# A nanobody against acyl carrier protein

Acyl carrier protein from Pseudomonadota posed a problem of mixed chemistry. The site combined greasy helical side chains with charged and polar neighbours, so a binder had to cover the former without stranding the latter away from water.

Target sequence: MSESDRLVPKLVSLLEDFTQDWDRDSEAPMTRDTKLLADLGFESIDIIQLLVAIEQDITHKKVPFDQLLMSKGRYVDDLSIGQIADFLAQHTA

Starting nanobody sequence: QVQLQESGGGVVGPGGSLRLACAFSGRISDLYIFAWFRQTPGEERDFVAAIARDSDFASYGDFVEGRFTITRDNAKNTVNLQMNFLKPEDTADYYCAAKDGSDYRGEFRYWGQGTQVTVSS

The two are predicted to dock like this:
Amino acid sequence: MSESDRLVPKLVSLLEDFTQDWDRDSEAPMTRDTKLLADLGFESIDIIQLLVAIEQDITHKKVPFDQLLMSKGRYVDDLSIGQIADFLAQHTA
Amino acid sequence: QVQLQESGGGVVGPGGSLRLACAFSGRISDLYIFAWFRQTPGEERDFVAAIARDSDFASYGDFVEGRFTITRDNAKNTVNLQMNFLKPEDTADYYCAAKDGSDYRGEFRYWGQGTQVTVSS
């Protein structure tokens, strides 16, 4: 089982807590393919709050999230749980 | 008791620049996300930018389109908003805000009084 695979349940648990008061239209469980903006309704301010929460509750250290958020000199359009997990596994192992 | 005080607002022509500053004082050791919001009369507050106390990343509202930059100076206890290429639609009251504790689900608890930015032709 990869470190990314171990991180997915932690990210799901955090995201369930993060969004517990949101009006979501889906009862489907979150998976590696779940997207923050398209599936969970994140807005730009939610992103910085989530990334801080990941550092506090999951990695317990700073993570270079600017590398996750930027690709080829521009901000990414969306992020999946799997993309976050893969990134964390590369920078915290 | 946390106090936030904005400064740097004013009147500028289209394409001009302004630099807003937010000084914070009091029990500030627990503050860890700082933000700027703006509001025009009769509308809800719009998110402009946010920065974490202890990290190197910031977040911006879509309408910013790369024109604004948020920075922080922990030695001076200030957070700044550099606004370039200002447009008439940027006319608003600009508020700084801060969030304390580790409750990332909570709302911004602390707010300044606002500083007016007017962009007129």
């Amino acid at each position: 089982m990869s470190e990314s695979d171990r991180l997915v349940p932690k990210l799901v648990s955090l995201l369930e807590d993060f969004t517990q008061d949101w009006d979501r239209d889906s009862e489907a469980p979150m998976t590696r393919d779940t997207k923050l903006l398209a599936d969970l309704g994140f807005e730009s301010i939610d992103i910085i709050q989530l990334l801080v929460a990941i550092e506090q509750d999951i990695t317990h250290k700073k993570v270079p999230f600017d590398q996750l958020l930027m690709s080829k000199g521009r901000y990414v359009d969306d992020l999946s749980i799997g993309q976050i997990a893969d990134f964390l596994a590369q920078h915290t192992a | 008791q946390v106090q936030l005080q904005e400064s740097g607002g004013g009147v500028v022509g289209p394409g001009g620049s302004l630099r807003l500053a937010c000084a914070f004082s009091g029990r500030i050791s627990d503050l860890y996300i700082f933000a700027w919001f703006r509001q025009t009369p009769g509308e809800e507050r719009d998110f402009v930018a946010a920065i974490a106390r202890d990290s190197d990343f910031a977040s911006y509202g879509d309408f910013v389109e790369g024109r604004f930059t948020i920075t922080r100076d922990n030695a001076k206890n200030t957070v700044n908003l550099q606004m370039n290429f200002l447009k008439p639609e940027d006319t608003a009251d600009y508020y700084c805000a801060a969030k304390d504790g580790s409750d990332y689900r909570g709302e911004f608890r602390y707010w300044g009084q606002g500083t007016q930015v007017t962009v007129s032709s």

Residues were numbered sequentially along each chain, not by an antibody convention. Every structure and binding outcome here was predicted by modelling the two proteins together, and none was measured.

At the start, the binder's CDR1 and CDR2 loops and framework covered a helix running from target Ser44 to Gln56, while CDR3 also reached target Asp17 and Phe18. Each variant was built on the running best and compared with it.

## The central helix and its surroundings

The first variant combined Leu31Ser, Phe57Tyr and Ser59Thr and came out ahead in the prediction, becoming the running best. Binder Tyr57 kept the ring's packing against target Ile48, Leu51 and Phe65 and added hydrogen bonds to Glu55 and the Val52 backbone. Binder Thr59 preserved a hydrogen bond to the target's Ser44 backbone and newly touched Ile47, as its extra methyl might allow. Binder Ser31 only grazed the target. Credit could not be divided among the three.

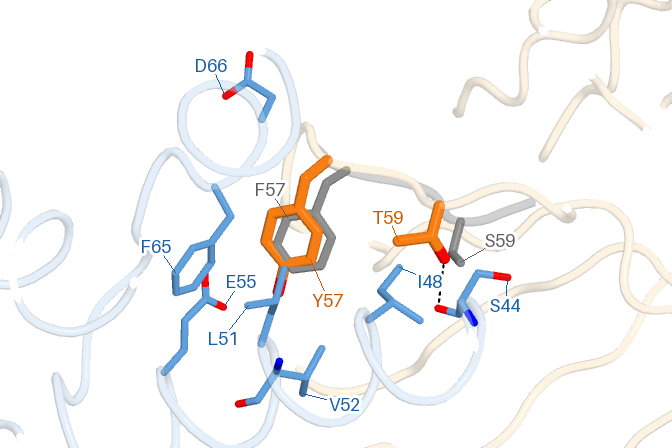
Phe57Tyr and Ser59Thr near target Ser44, Ile48, Glu55 and Phe65, with old side chains gray, new ones orange and target residues blue. Only one of the repeated predictions is pictured each time, with dashes for its possible hydrogen bonds; the description keeps to bonds found in a majority of the models.

Ile33Tyr with Gly101Leu came out far behind, yielding no reliable model of the complex. Binder Ile33 had nestled against target Ile48, Gln49 and Val52, and binder Gly101 had bonded to Gln49 through its backbone. Added bulk at either position may have crowded the helix.

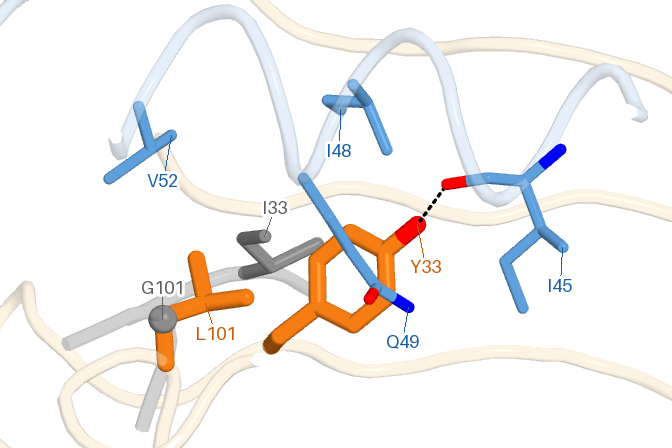
Ile33Tyr and Gly101Leu with target Ile45, Ile48, Gln49 and Val52.

Reverting a single position, Tyr57Phe, left the prediction about level, and tyrosine was retained. The ring lost its hydrogen bonds but still lay on target Ile48, Leu51 and Phe65, and it reached Leu69. The hydroxyl therefore seemed dispensable, suggesting that the earlier gain owed more to binder Ser31 or Thr59.

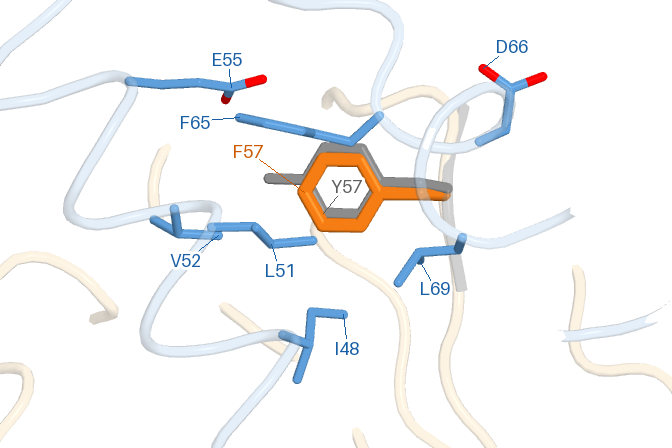
Tyr57Phe among target Ile48, Leu51, Glu55, Phe65 and Leu69.

Ala52Arg, Thr59Asn and Tyr104Leu together fell far behind, with no dependable binding geometry. Binder Ala52 had sat just off target Ile48 and Val52, a plausibly poor place for a long, charged side chain. However, the packing of binder Thr59 and Tyr104 was also at stake, so the cause remained open.

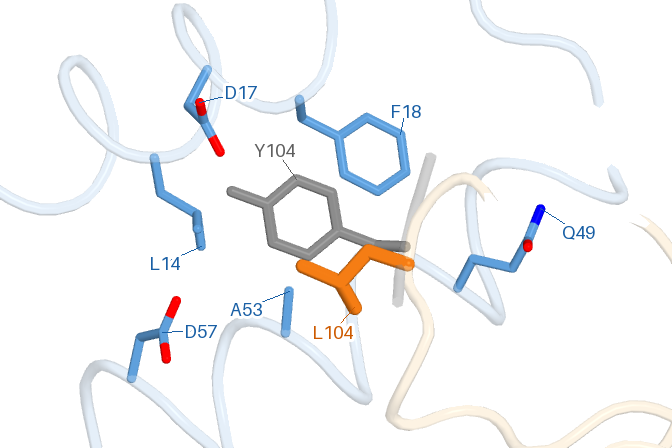
Tyr104Leu beside target Leu14, Asp17, Phe18, Gln49 and Ala53.

On its own, Ile33Gln came out far behind in the prediction. Glutamine still touched target Val52 but gave up Ile48 and Gln49, and the backbone hydrogen bond from binder Asp54 to target Lys62 vanished. A polar amide was probably a poor substitute for branched hydrocarbon on this greasy face.

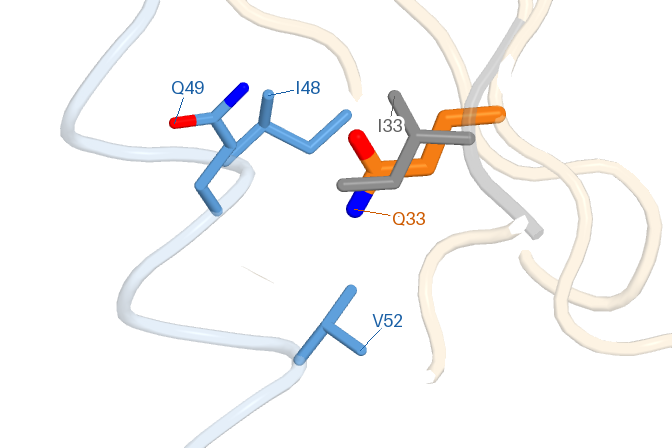
Ile33Gln facing target Ile48, Gln49 and Val52.

## CDR3 and the acidic edge

A variant carrying Asp103Glu, Arg105Gln and Phe108Leu finished far behind. Binder Arg105 had formed salt bridges with target Asp17 and Asp21, whereas neutral glutamine merely rested against Asp21. Binder Leu108 still met target Ile45, and binder Glu103 gained a backbone hydrogen bond to target Gln49. Lost charge pairing was a likely contributor, though it was not isolated.

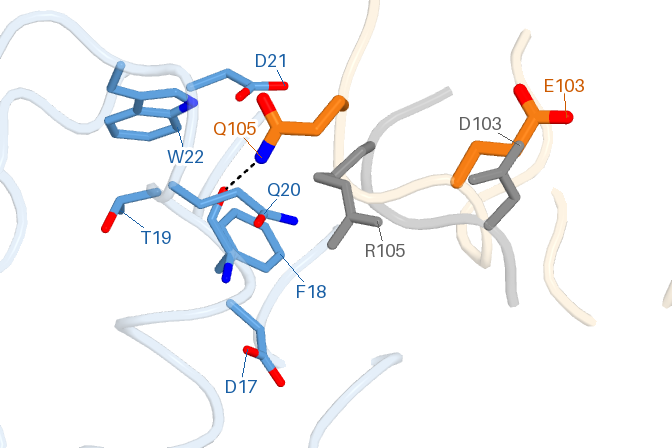
Arg105Gln and Asp103Glu with target Asp17, Phe18, Gln20 and Asp21.

Arg105Asn alone came out behind. The short, neutral side chain only brushed target Phe18 and Gln20, leaving neither the salt bridges nor the hydrogen bond to the Asp17 backbone. This suggested that arginine's reach and positive charge both suited the acidic edge.

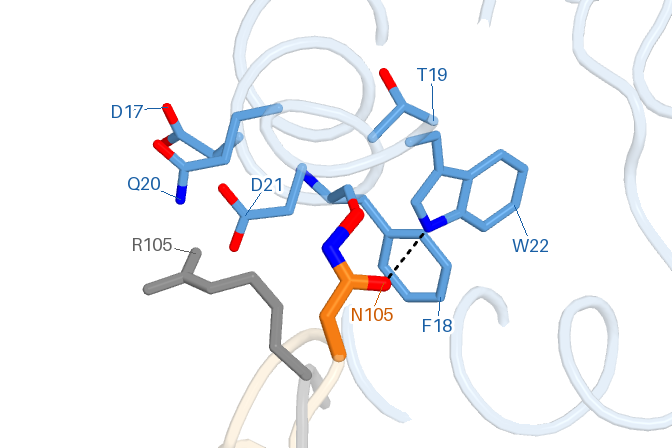
Arg105Asn opposite target Asp17, Phe18, Gln20 and Asp21.

Pairing Asp56Pro with Gly101Arg put the design far behind, and the complex could not be modelled with confidence. Binder Asp56 had scarcely met the target, but proline could have distorted CDR2. As with leucine earlier, arginine may not have fitted where binder Gly101 approached target Gln49. Neither glycine replacement was tested alone.

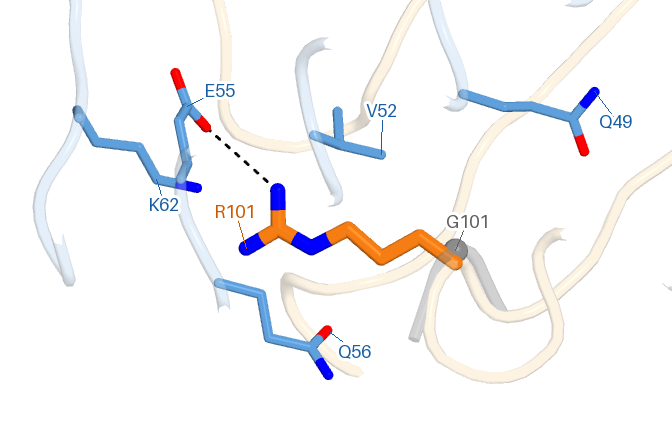
Gly101Arg near target Gln49, Val52, Glu55 and Gln56.

## The flanks of the site

Asp54Gly with Tyr104Leu came out ahead in the prediction, and both mutations entered the running best. Binder Gly54 gave up a salt bridge to target Lys62 but kept the backbone hydrogen bond, while binder Ser55 gained a hydrogen bond to target Glu55. Binder Leu104 lost tyrosine's hydrogen bond to target Asp17 yet still covered Leu14 and Phe18. Hydrophobic cover apparently sufficed there, although neither mutation could be credited separately. The earlier setback involving Tyr104Leu now seemed more likely to have come from its companions.

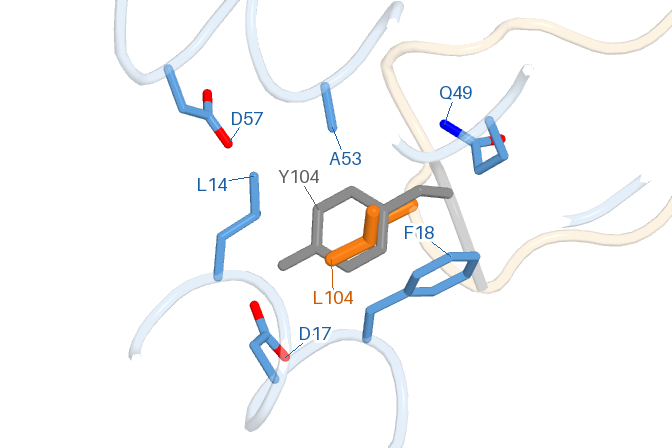
Tyr104Leu against target Leu14, Asp17, Phe18 and Gln49.

With Ala50Leu, Ser55Arg and Tyr57Arg, the prediction dropped far behind and offered no trustworthy complex. Binder Ala50 and Tyr57 had both lain on target Ile48. Leucine may have overfilled that space, and arginine at binder position 57 would have brought charge onto a largely hydrophobic patch.

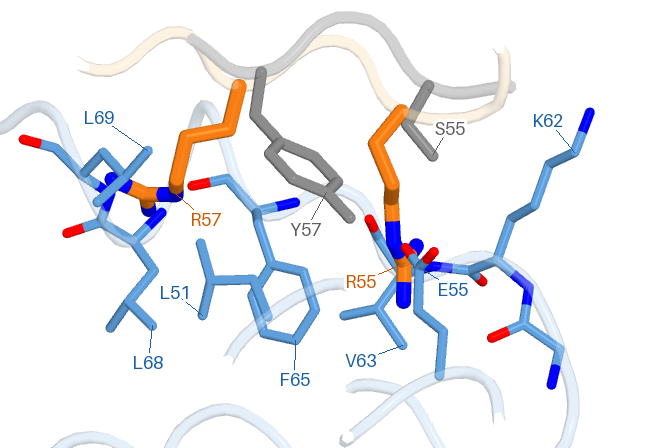
Tyr57Arg and Ser55Arg, laid onto the earlier design's pose, near target Leu51, Glu55, Lys62 and Phe65.

Tyr57Phe, Leu104Arg and Arg105His jointly came out behind. Binder Arg104 formed salt bridges with target Asp17 and Asp57, while binder His105 replaced its predecessor's salt bridge with hydrogen bonding to target Asp17 and Gln20. Binder Gly101 lost its bond to target Gln49. Since Tyr57Phe had been neutral before, the CDR3 mutations were the likelier cause: moving the charge along the loop seemed not to preserve its value.

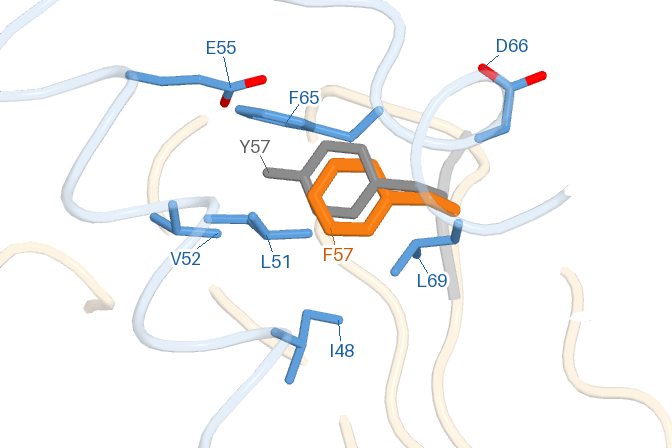
Tyr57Phe with target Ile48, Leu51, Glu55, Phe65 and Asp66.

The combination of Ser102Asp, Asp103Leu and Phe108Leu landed far behind. Binder Leu108 still touched target Ile45, but binder Phe37 no longer did, and binder Ile33 and Ala50 lost target Val52 and Ile48, respectively. The smaller side chain may have unsettled the central packing, though the other mutations could also have reshaped CDR3.

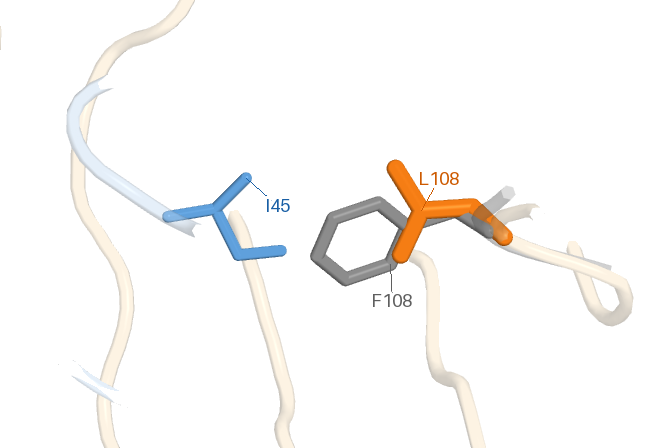
Phe108Leu beside target Ile45, with the old binder laid onto the new pose.

Gly54Arg, Ala58Pro and Leu104Phe came out far behind, without a credible docked arrangement. Tyrosine had already fitted at binder position 104, so an aromatic ring seemed the least likely problem. Arginine would have brought positive charge near target Lys62, and proline might have strained the CDR2 backbone.

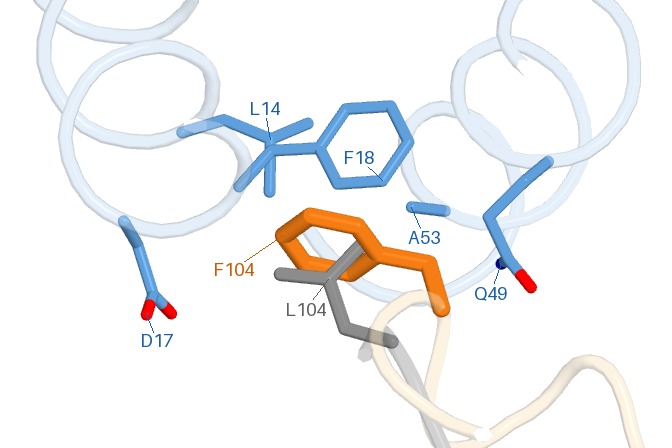
Leu104Phe, laid onto the earlier design's pose, near target Leu14, Asp17 and Phe18.

## The CDR loops around the helix

The single mutation Ser55Gly came out ahead in the prediction and became part of the running best. It removed a hydrogen bond to target Glu55, and glycine made no lasting contact of its own. Elsewhere, binder Ser31 settled against target Gln56 and binder Leu104 left target Gln49. These contacts did not explain the gain; glycine may have let CDR2 turn more comfortably.

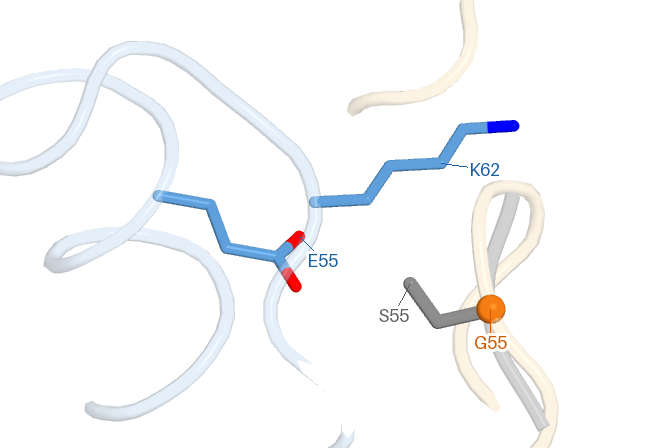
Ser55Gly near target Glu55 and Lys62.

Tyr57Trp plus Ala58Leu ended far behind. The larger ring lost target Ile48 and the hydrogen bond to Glu55, and binder Leu58 lacked alanine's backbone bond to target Tyr75. Binder Phe37, Phe47 and Ala50 also lost packing on the central helix. The bulk may have shifted the nanobody, and a new salt bridge from binder Arg53 to target Glu55 did not compensate.

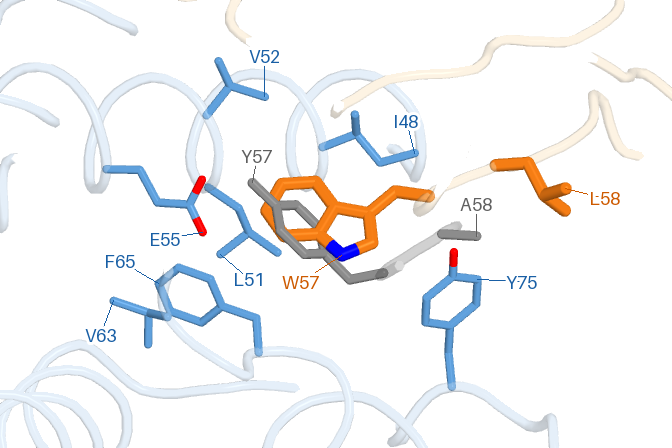
Tyr57Trp and Ala58Leu with target Ile48, Leu51, Phe65 and Tyr75.

Ser102Ala and Phe108Gly together came out far behind. Binder position 102 only skimmed target Gln56 in either form, whereas glycine at 108 abandoned target Ile45. Binder Lys99 and Gly101 also lost their hydrogen bonds to target Gln49. The missing ring was the stronger suspect, perhaps because it both covered Ile45 and supported CDR3.

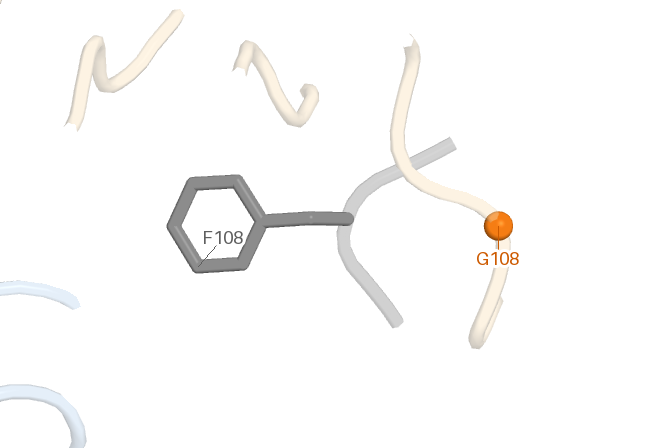
Phe108Gly, with the old binder laid onto the new pose and no target residue close enough to be drawn.

For Ser31Asp with Arg105Glu, the prediction came out far behind. Binder Asp31 left target Gln56, and binder Glu105 lost the salt bridge to target Asp17 and the packing on Phe18. Repulsion between carboxylates was a plausible contributor, consistent with the other replacements of this arginine.

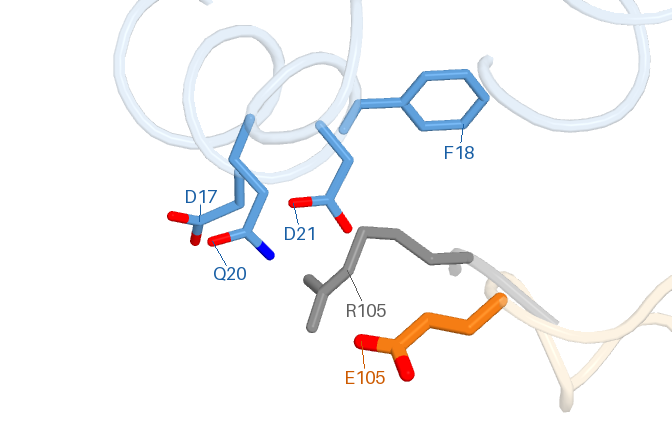
Arg105Glu facing target Asp17, Phe18, Gln20 and Asp21.

Tyr57Ile and Asp103Pro left the design far behind. Isoleucine retained target Ile48, Leu51 and Phe65 but did not reach Val52, Glu55 or Asp66. Backbone-mediated hydrogen bonds to target Lys62 from binder Gly54 and to target Ser44 from binder Thr59 also disappeared. Isoleucine may have covered too little surface, though proline could equally have bent CDR3.

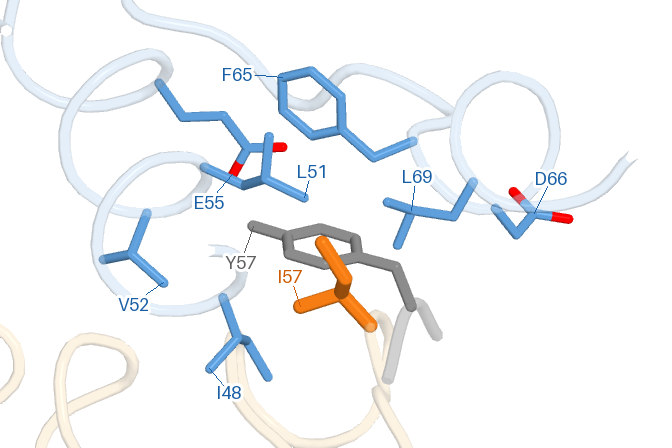
Tyr57Ile among target Ile48, Leu51, Val52, Glu55 and Phe65.

## The interface as a whole

The best design overall was the Ser55Gly variant, which also carried Leu31Ser, Asp54Gly, Phe57Tyr, Ser59Thr and Tyr104Leu. It came out far ahead of the starting nanobody in the prediction, with a confidently modelled interface.

Final sequence: QVQLQESGGGVVGPGGSLRLACAFSGRISDSYIFAWFRQTPGEERDFVAAIARGGDYATYGDFVEGRFTITRDNAKNTVNLQMNFLKPEDTADYYCAAKDGSDLRGEFRYWGQGTQVTVSS

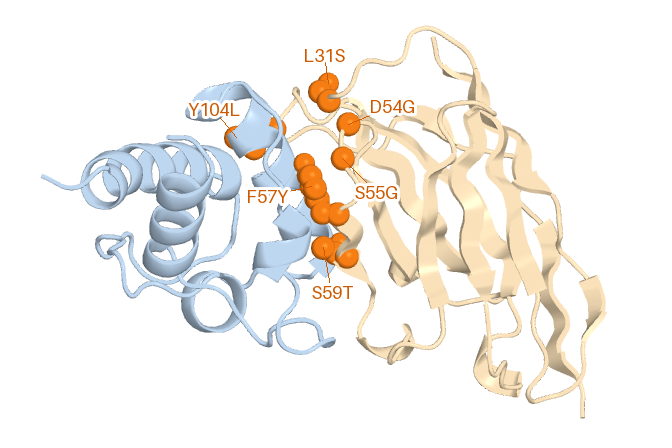
The final complex, with the target pale blue, the binder pale orange and side chains that differ from the start as orange spheres.

The predictions favored close hydrophobic cover of the central helix. Binder Ile33 and the small Ala50 lay on target Ile48, while binder Phe37, Phe47 and Phe108 surrounded target Ile45. Tyrosine or phenylalanine at binder position 57 suited target Leu51 and Phe65, and binder Leu104 covered target Leu14 and Phe18.

Around this core, the favored design paired a long, positive binder Arg105 with target Asp17. Binder Thr59 and Tyr60 hydrogen-bonded to target Ser44, and binder Lys99 and Gly101 to target Gln49. Glycine was preferred to serine at binder position 55 and accommodated at 54, showing that a side-chain hydrogen bond or salt bridge was not always worth keeping.

The clearest things to avoid, according to the predictions, were a polar residue in place of binder Ile33 and loss of the long cation at 105. Evidence from combined mutations also argued, less firmly, against bulk at binder positions 50, 52, 58 and 101, a smaller residue at 108, a differently sized or charged one at 57, and proline within CDR2 or CDR3.